Residue replacements in a nanobody against a KEOPS complex Pcc1-like subunit

The target was the KEOPS complex Pcc1-like subunit from Candidatus Bathyarchaeota archaeon.

Target sequence: MSTKELRKITVEIPFKNEDTALIIYKSILPEITNKKSRRNQVKAKIKNNKIILAFYSRKTTMIRALCNSYIRWILSIVKVLEVLSQ

Starting nanobody, numbered sequentially along the chain: QVQLVESGGGSVQAGGSLRLSCAASGNTSSIGQMGWFRQGPGKEREGVASIMTAVAIKYYTDSVKGRFTISQDNAKNTIYLQMNSLKPEDTAMYFCAGTSNMTFDFDEPDRIDYWGRGTQVTVSS

In silico complex, binder last:
Amino acid sequence: MSTKELRKITVEIPFKNEDTALIIYKSILPEITNKKSRRNQVKAKIKNNKIILAFYSRKTTMIRALCNSYIRWILSIVKVLEVLSQ
Amino acid sequence: QVQLVESGGGSVQAGGSLRLSCAASGNTSSIGQMGWFRQGPGKEREGVASIMTAVAIKYYTDSVKGRFTISQDNAKNTIYLQMNSLKPEDTAMYFCAGTSNMTFDFDEPDRIDYWGRGTQVTVSS
Repeated sequence: MSTKELRKITVEIPFKNEDTALIIYKSILPEITNKKSRRNQVKAKIKNNKIILAFYSRKTTMIRALCNSYIRWILSIVKVLEVLSQ
Repeated sequence: QVQLVESGGGSVQAGGSLRLSCAASGNTSSIGQMGWFRQGPGKEREGVASIMTAVAIKYYTDSVKGRFTISQDNAKNTIYLQMNSLKPEDTAMYFCAGTSNMTFDFDEPDRIDYWGRGTQVTVSS
């Protein structure tokens, strides 16, 4: 296939319950919807206790960077929520 | 070191299903992410799906999203690839892959630390 087409990676992130998924989703959504670093490279939706992210780029190194940035951010929020519940 | 052993490959007609397994042995605590790559006739090896084992975060390429499901059984150090709605284009040698990296390495096979020998999947029309 053409090397200049957009590539898409879908990531499924499970959470313990729907409330946690909703808190995380609301925390990241403003960055996704209000900021365009590279033409809507990230889309998000929530389904039950999961967040589904889709990452788009013509370059594999960019998809890796986007995925890693969002996953690290989400995991840090999860750690904060765990600390606050103790 | 780590050994990865695939099983479950075979031949199936289009629209059918197959389930691949990959069992890890050895120093499995060093593996942070496991997944599947495939190489079709005349094509380069490409990532299919992977799972970050500690947190069960799952990654899929566009070509298989909705048809393939990756899963794990941590007690057996094993991952699975459930392949449904198979197409002739899915015909390939499927390789289990593992890495110690805590980062996504889906499109960079050179960053993979461990490879299985592969299992053939053939989908006929």

All structures and binding outcomes were computational predictions, and none was measured.

The first candidate carried K58D in the nanobody's CDR2 loop, where K58 formed a backbone-to-backbone hydrogen bond with target E12. It greatly underperformed the starting design in silico. No reliable binding pose emerged, but an acidic side chain in place of a basic one may have been repelled by E12.

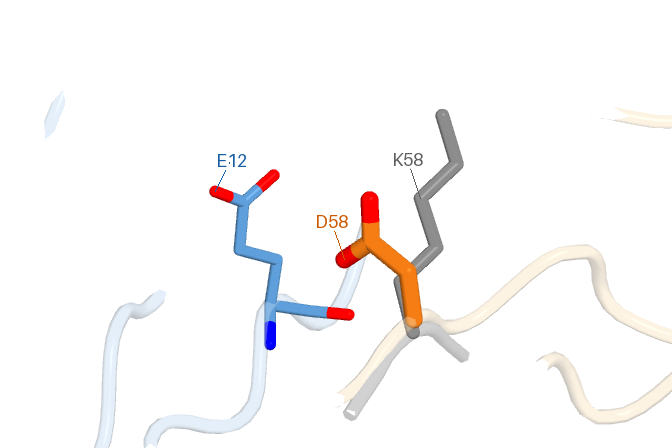
K58D overlaid on the earlier pose, with the old side chain gray, the new one orange and target E12 blue. Throughout, dashed lines are the polar contacts of just the one model drawn; the text follows the consensus of the predictions, so the two can differ.

Candidate 2 combined I57A in CDR2 with D105Y in CDR3. I57 rested against target I13 and I71, while D105 only grazed target R64. The pair was predicted to be severely damaging, and the complex could not be modelled with confidence. Alanine may have left a hydrophobic patch uncovered, although this candidate did not separate the replacements.

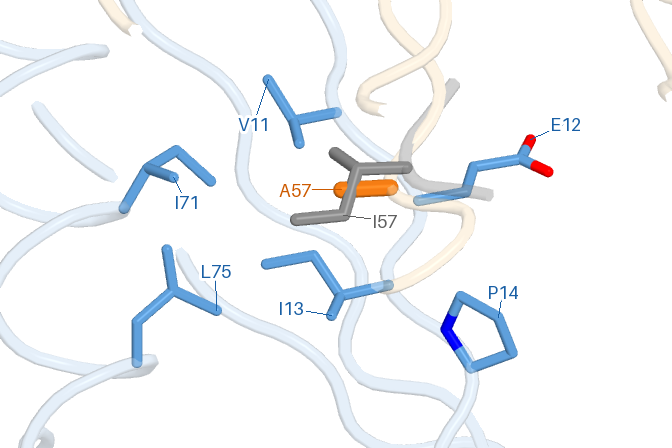
I57A with nearby target residues, including I13, I71 and L75.

In candidate 3, A56G removed a CDR2 methyl group that lay at the edge of target E12 and P14. This design fell far behind the start in silico and had no dependable pose. Such slight contacts did not explain the loss, but glycine may have made the loop too flexible.

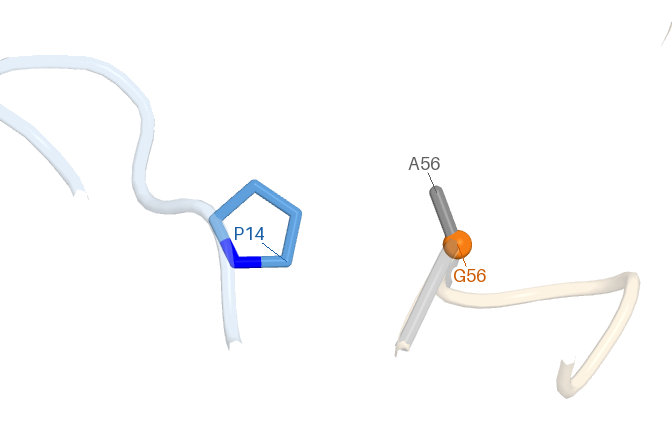
A56G overlaid on the earlier pose, beside target P14.

Candidate 4 paired I57S with F106Y in CDR3. I57 contacted target I13 and I71, and F106 lay against target I9. The combination was predicted to be highly damaging, leaving the nanobody's placement uncertain. A small polar serine would plausibly suit the target's isoleucines poorly, though either replacement could have contributed.

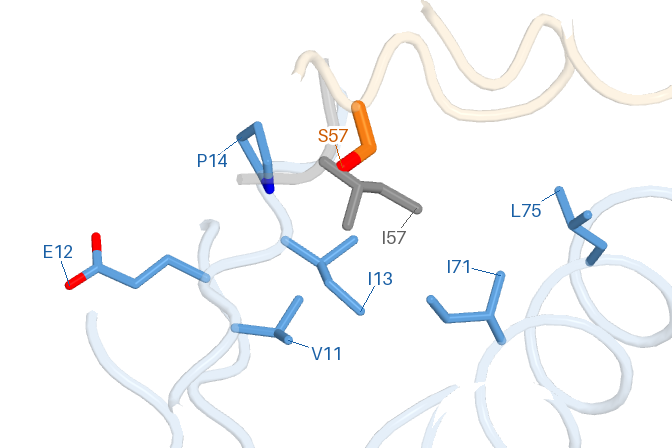
I57S among target residues including I13, I71 and L75.

Candidate 5 introduced F104M in CDR3. F104 nestled against target I9, R64 and C67 and made a backbone hydrogen bond to target N68. The methionine variant underperformed by a wide margin in silico. Its contacts could not be assigned reliably, but a flexible chain may have been a poor substitute for a flat, rigid ring.

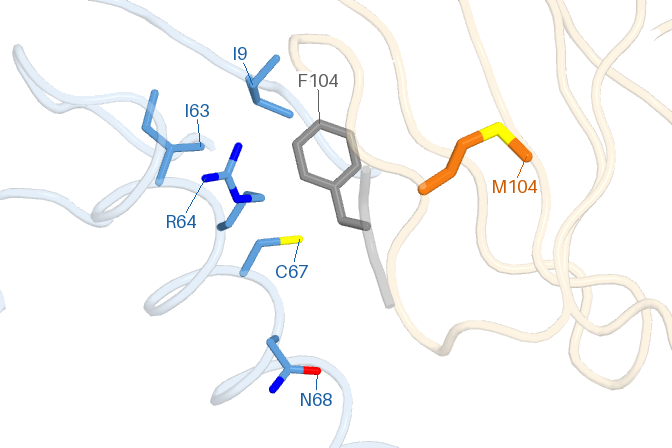
F104M with target I9, I63, R64, C67 and N68.

K58V and F104V came together in candidate 6, altering the residue bonded to target E12 and the ring that met target I9, R64 and C67. The predicted damage was large, and no trustworthy pose was obtained. Loss of the positive charge, the ring or both could have been responsible.

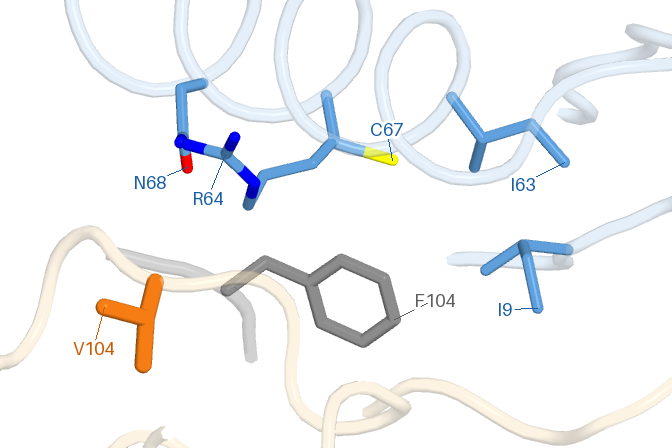
F104V overlaid on the earlier pose, near target I9, R64, C67 and N68.

Candidate 7 carried D107E, lengthening an acidic CDR3 side chain that sat against target T60. It strongly underperformed in silico and could not be placed securely on the target. Because the charge was unchanged, the extra length may have been difficult to accommodate.

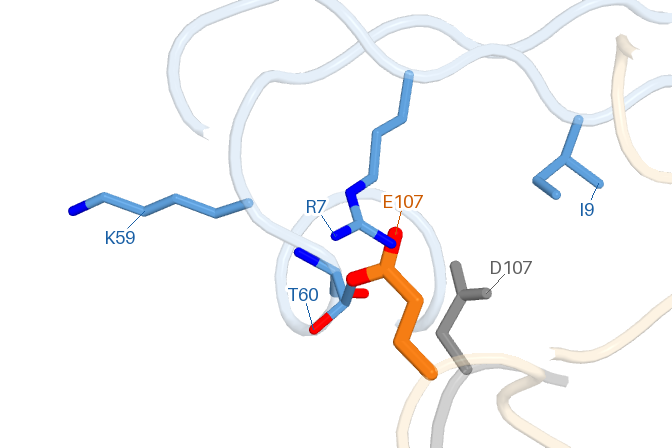
D107E overlaid on the earlier pose, with target R7, I9, K59 and T60.

Candidate 8 joined A56G, near target E12 and P14, to F104L, at the contact with target I9, R64 and C67. Together they were predicted to be very damaging. G56 kept its marginal contacts, but L104 made no consistent contact, and nanobody E108 no longer lay against target R64. Leucine appeared unable to stand in for the ring, although A56G alone had already produced a large loss.

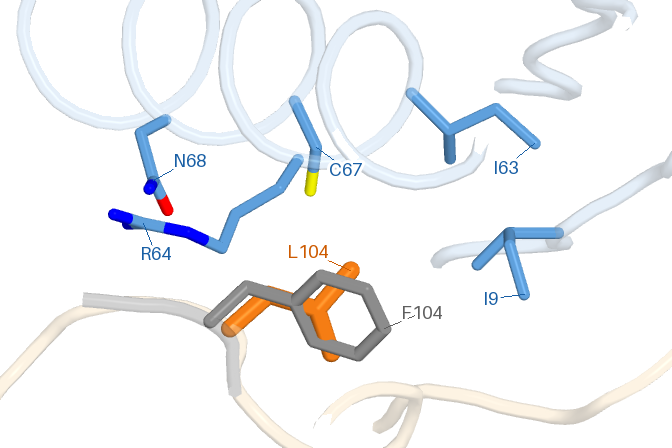
F104L with target I9, I63, R64, C67 and N68.

Candidate 9 carried D105Y alone, replacing the aspartate that skimmed target R64. It outperformed the start in silico and became the best design so far. Y105 also made only glancing contact with R64, so the contacts did not explain the gain. The result did point to I57A as the likelier source of damage in candidate 2.

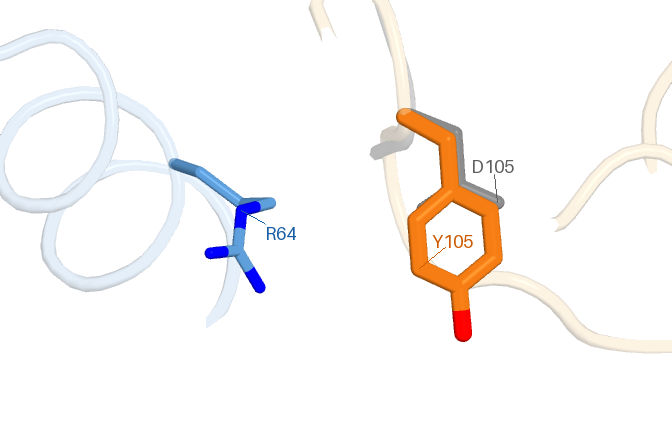
D105Y beside target R64.

With D105Y carried forward, candidate 10 added Y59H in CDR2, where the tyrosine leaned on target V11. The replacement was predicted to be severely damaging. H59 still reached V11, but its smaller, more polar ring may have covered that hydrophobic side chain less well.

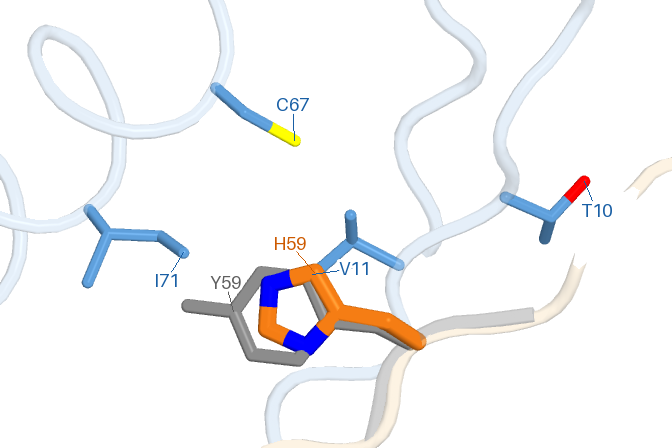
Y59H with target T10, V11, C67 and I71.

Candidate 11 introduced K58N at the backbone pairing with target E12. In silico, it greatly underperformed the best design so far. The backbone hydrogen bond survived, suggesting that the side chain mattered too. Aspartate, valine and asparagine all lacked lysine's positive charge, which may have complemented the acidic E12, although no salt bridge was seen between them.

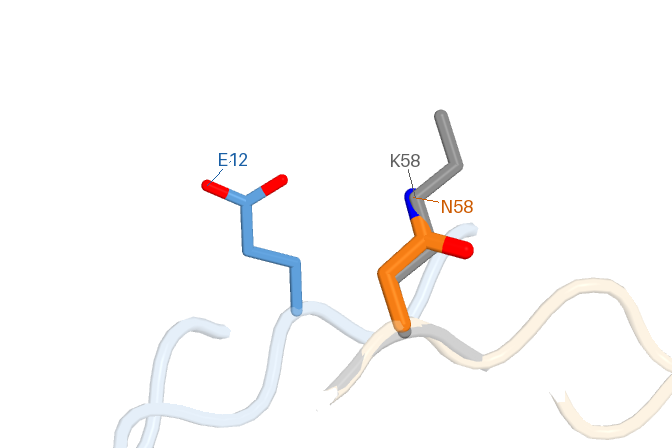
K58N beside target E12.

In candidate 12, V55Y enlarged a CDR2 residue that only brushed target P14. The replacement was predicted to be advantageous and was retained alongside D105Y. Y55 settled against L75 on a target helix, and nanobody T103 gained contact with target R64. The larger aromatic side chain probably covered hydrophobic surface that valine had left exposed.

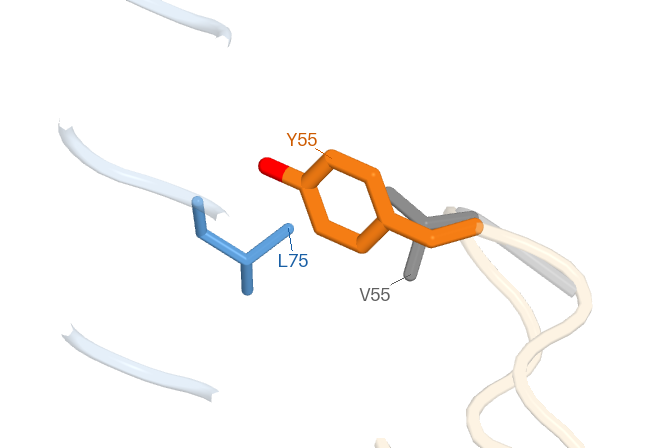
V55Y beside target L75.

Candidate 13 combined M102E and F106Y in CDR3. M102 had no persistent target contact, whereas F106 touched target I9. This candidate outperformed the best design so far in silico, and both replacements were carried forward. E102 likewise had no lasting partner, but Y106 spread across target R7, I9, T60 and I63. Elsewhere, nanobody M52 met target L75, F104 regained its hydrogen bond to target N68, and E108 again lay against target R64, while T103 drew back from target R64 and N68. Tyrosine's ring and hydroxyl plausibly suited this partly hydrophobic, partly polar patch, but its contribution could not be separated from that of M102E.

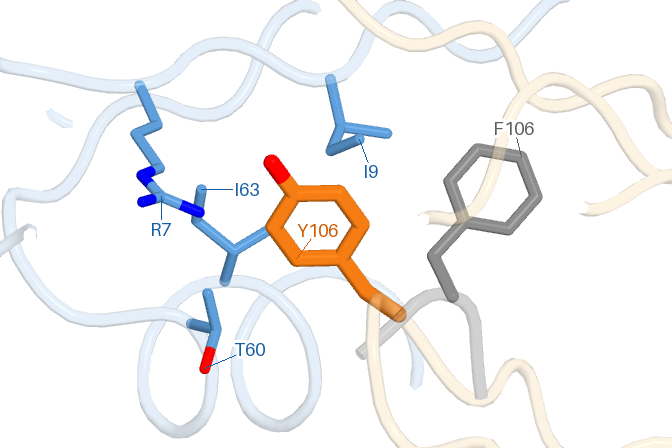
F106Y with target R7, I9, T60 and I63.

Candidate 14 carried Y55E and F104Y. Y55 covered target L75, and F104 contacted target I9 and C67 while bonding to N68. The pair was predicted to be highly damaging and gave no credible pose. A charge beside leucine or a hydroxyl in the largely nonpolar phenylalanine site could each have been unfavorable.

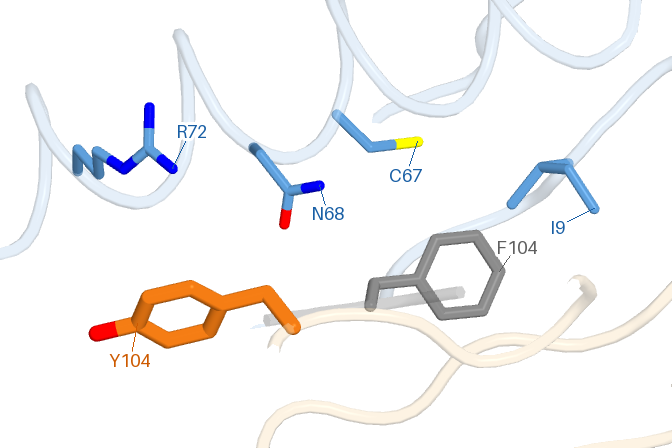
F104Y overlaid on the earlier pose, with target I9, C67, N68 and R72.

Candidate 15 applied Y59H to the updated design, in which Y59 touched both target V11 and I71. It underperformed sharply in silico. Histidine kept both contacts, though nanobody M52 lost target L75. The same outcome in two backgrounds suggested that this hydrophobic surface favored the larger tyrosine ring.

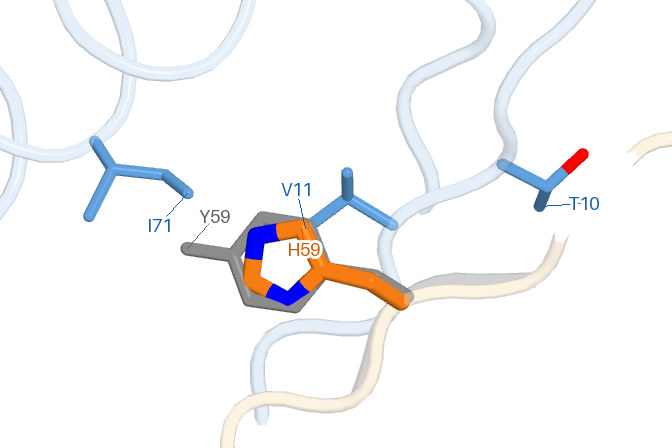
Y59H with target T10, V11 and I71.

In candidate 16, T103D placed an acid in CDR3 where threonine had lightly touched target N68 and R72. The predicted effect was strongly damaging. D103 contacted N68 and formed a salt bridge with R72, and nanobody D62 gained one with target K8, but nanobody M52 and T61 parted from target L75 and I9, respectively. The new charge pairs may not have repaid the lost packing and the cost of stripping water from aspartate.

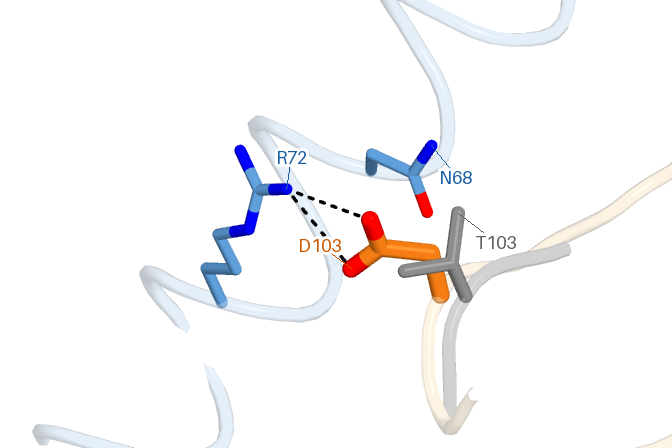
T103D with target N68 and R72.

Candidate 17 paired Y55T with A56R, changing the ring on target L75 and the alanine bordering target E12 and P14. It greatly underperformed in silico. T55 and R56 kept those contacts and nanobody Y59 gained target I9, but M52 lost target L75 and T61 lost target I9. Thinner coverage of L75, a bulky arginine shifting the loop, or both might have accounted for the result.

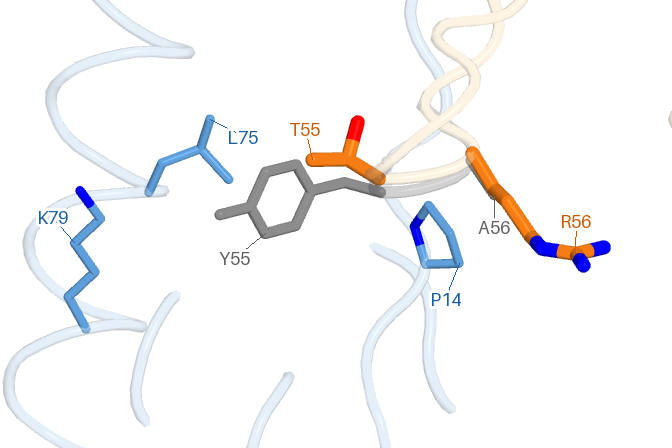
Y55T and A56R with target P14, L75 and K79.

Candidate 18 carried F104A, removing the ring that lay against target I9 and C67 from the residue bonded to target N68. The replacement was predicted to be damaging. A104 retained only a faint contact with N68, while nanobody M52 lost target L75 and Y106 lost target T60. The ring therefore seemed to help seat other parts of the interface as well as fill its own site.

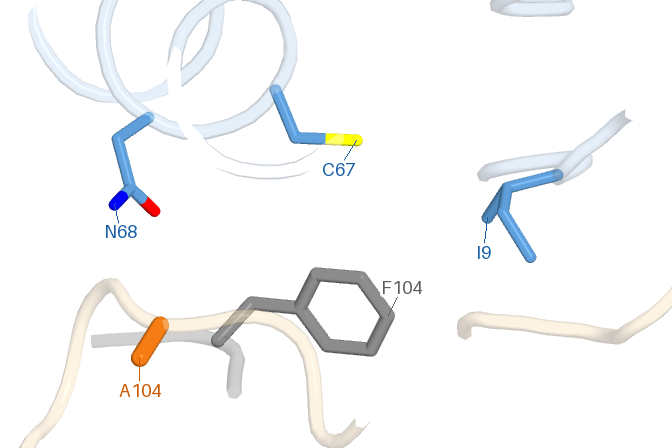
F104A with target I9, C67 and N68.

The best design overall was candidate 13, which carried V55Y, M102E, D105Y and F106Y. It far outperformed the starting nanobody in silico, and its interface was predicted with confidence.

Final sequence: QVQLVESGGGSVQAGGSLRLSCAASGNTSSIGQMGWFRQGPGKEREGVASIMTAYAIKYYTDSVKGRFTISQDNAKNTIYLQMNSLKPEDTAMYFCAGTSNETFYYDEPDRIDYWGRGTQVTVSS

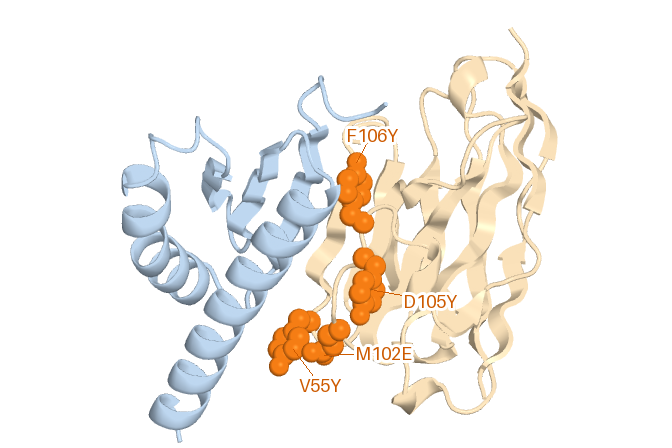
The final complex, with the target pale blue, the nanobody pale orange and the side chains that differ from the start as orange spheres.

Taken together, the predictions favored a binder that paired its backbone with a target strand, through nanobody K58, Y60 and D62 opposite target E12, T10 and K8. Beside that pairing they favored hydrophobic cover, with I57 on target I13 and I71, Y59 on target V11 and I71, and M52 and the aromatic Y55 on target L75. In CDR3, the preferred arrangement placed F104 against target I9 and C67 and Y106 across target R7, I9, T60 and I63, while the acidic D107 and E108 formed salt bridges with target R7 and R64, respectively. Tyrosine was also favored over aspartate at nanobody position 105, despite little direct contact.

The nanobody replacements that the predictions disfavored on their own were glycine at 56, aspartate or asparagine at 58, histidine at 59, aspartate at 103, methionine or alanine at 104, and glutamate at 107. Shrinking I57, replacing Y55, placing arginine at 56 and making other changes to F104 were disfavored in combinations, so the evidence there was less direct. Neither a preserved contact nor an added salt bridge was enough to ensure better predicted binding.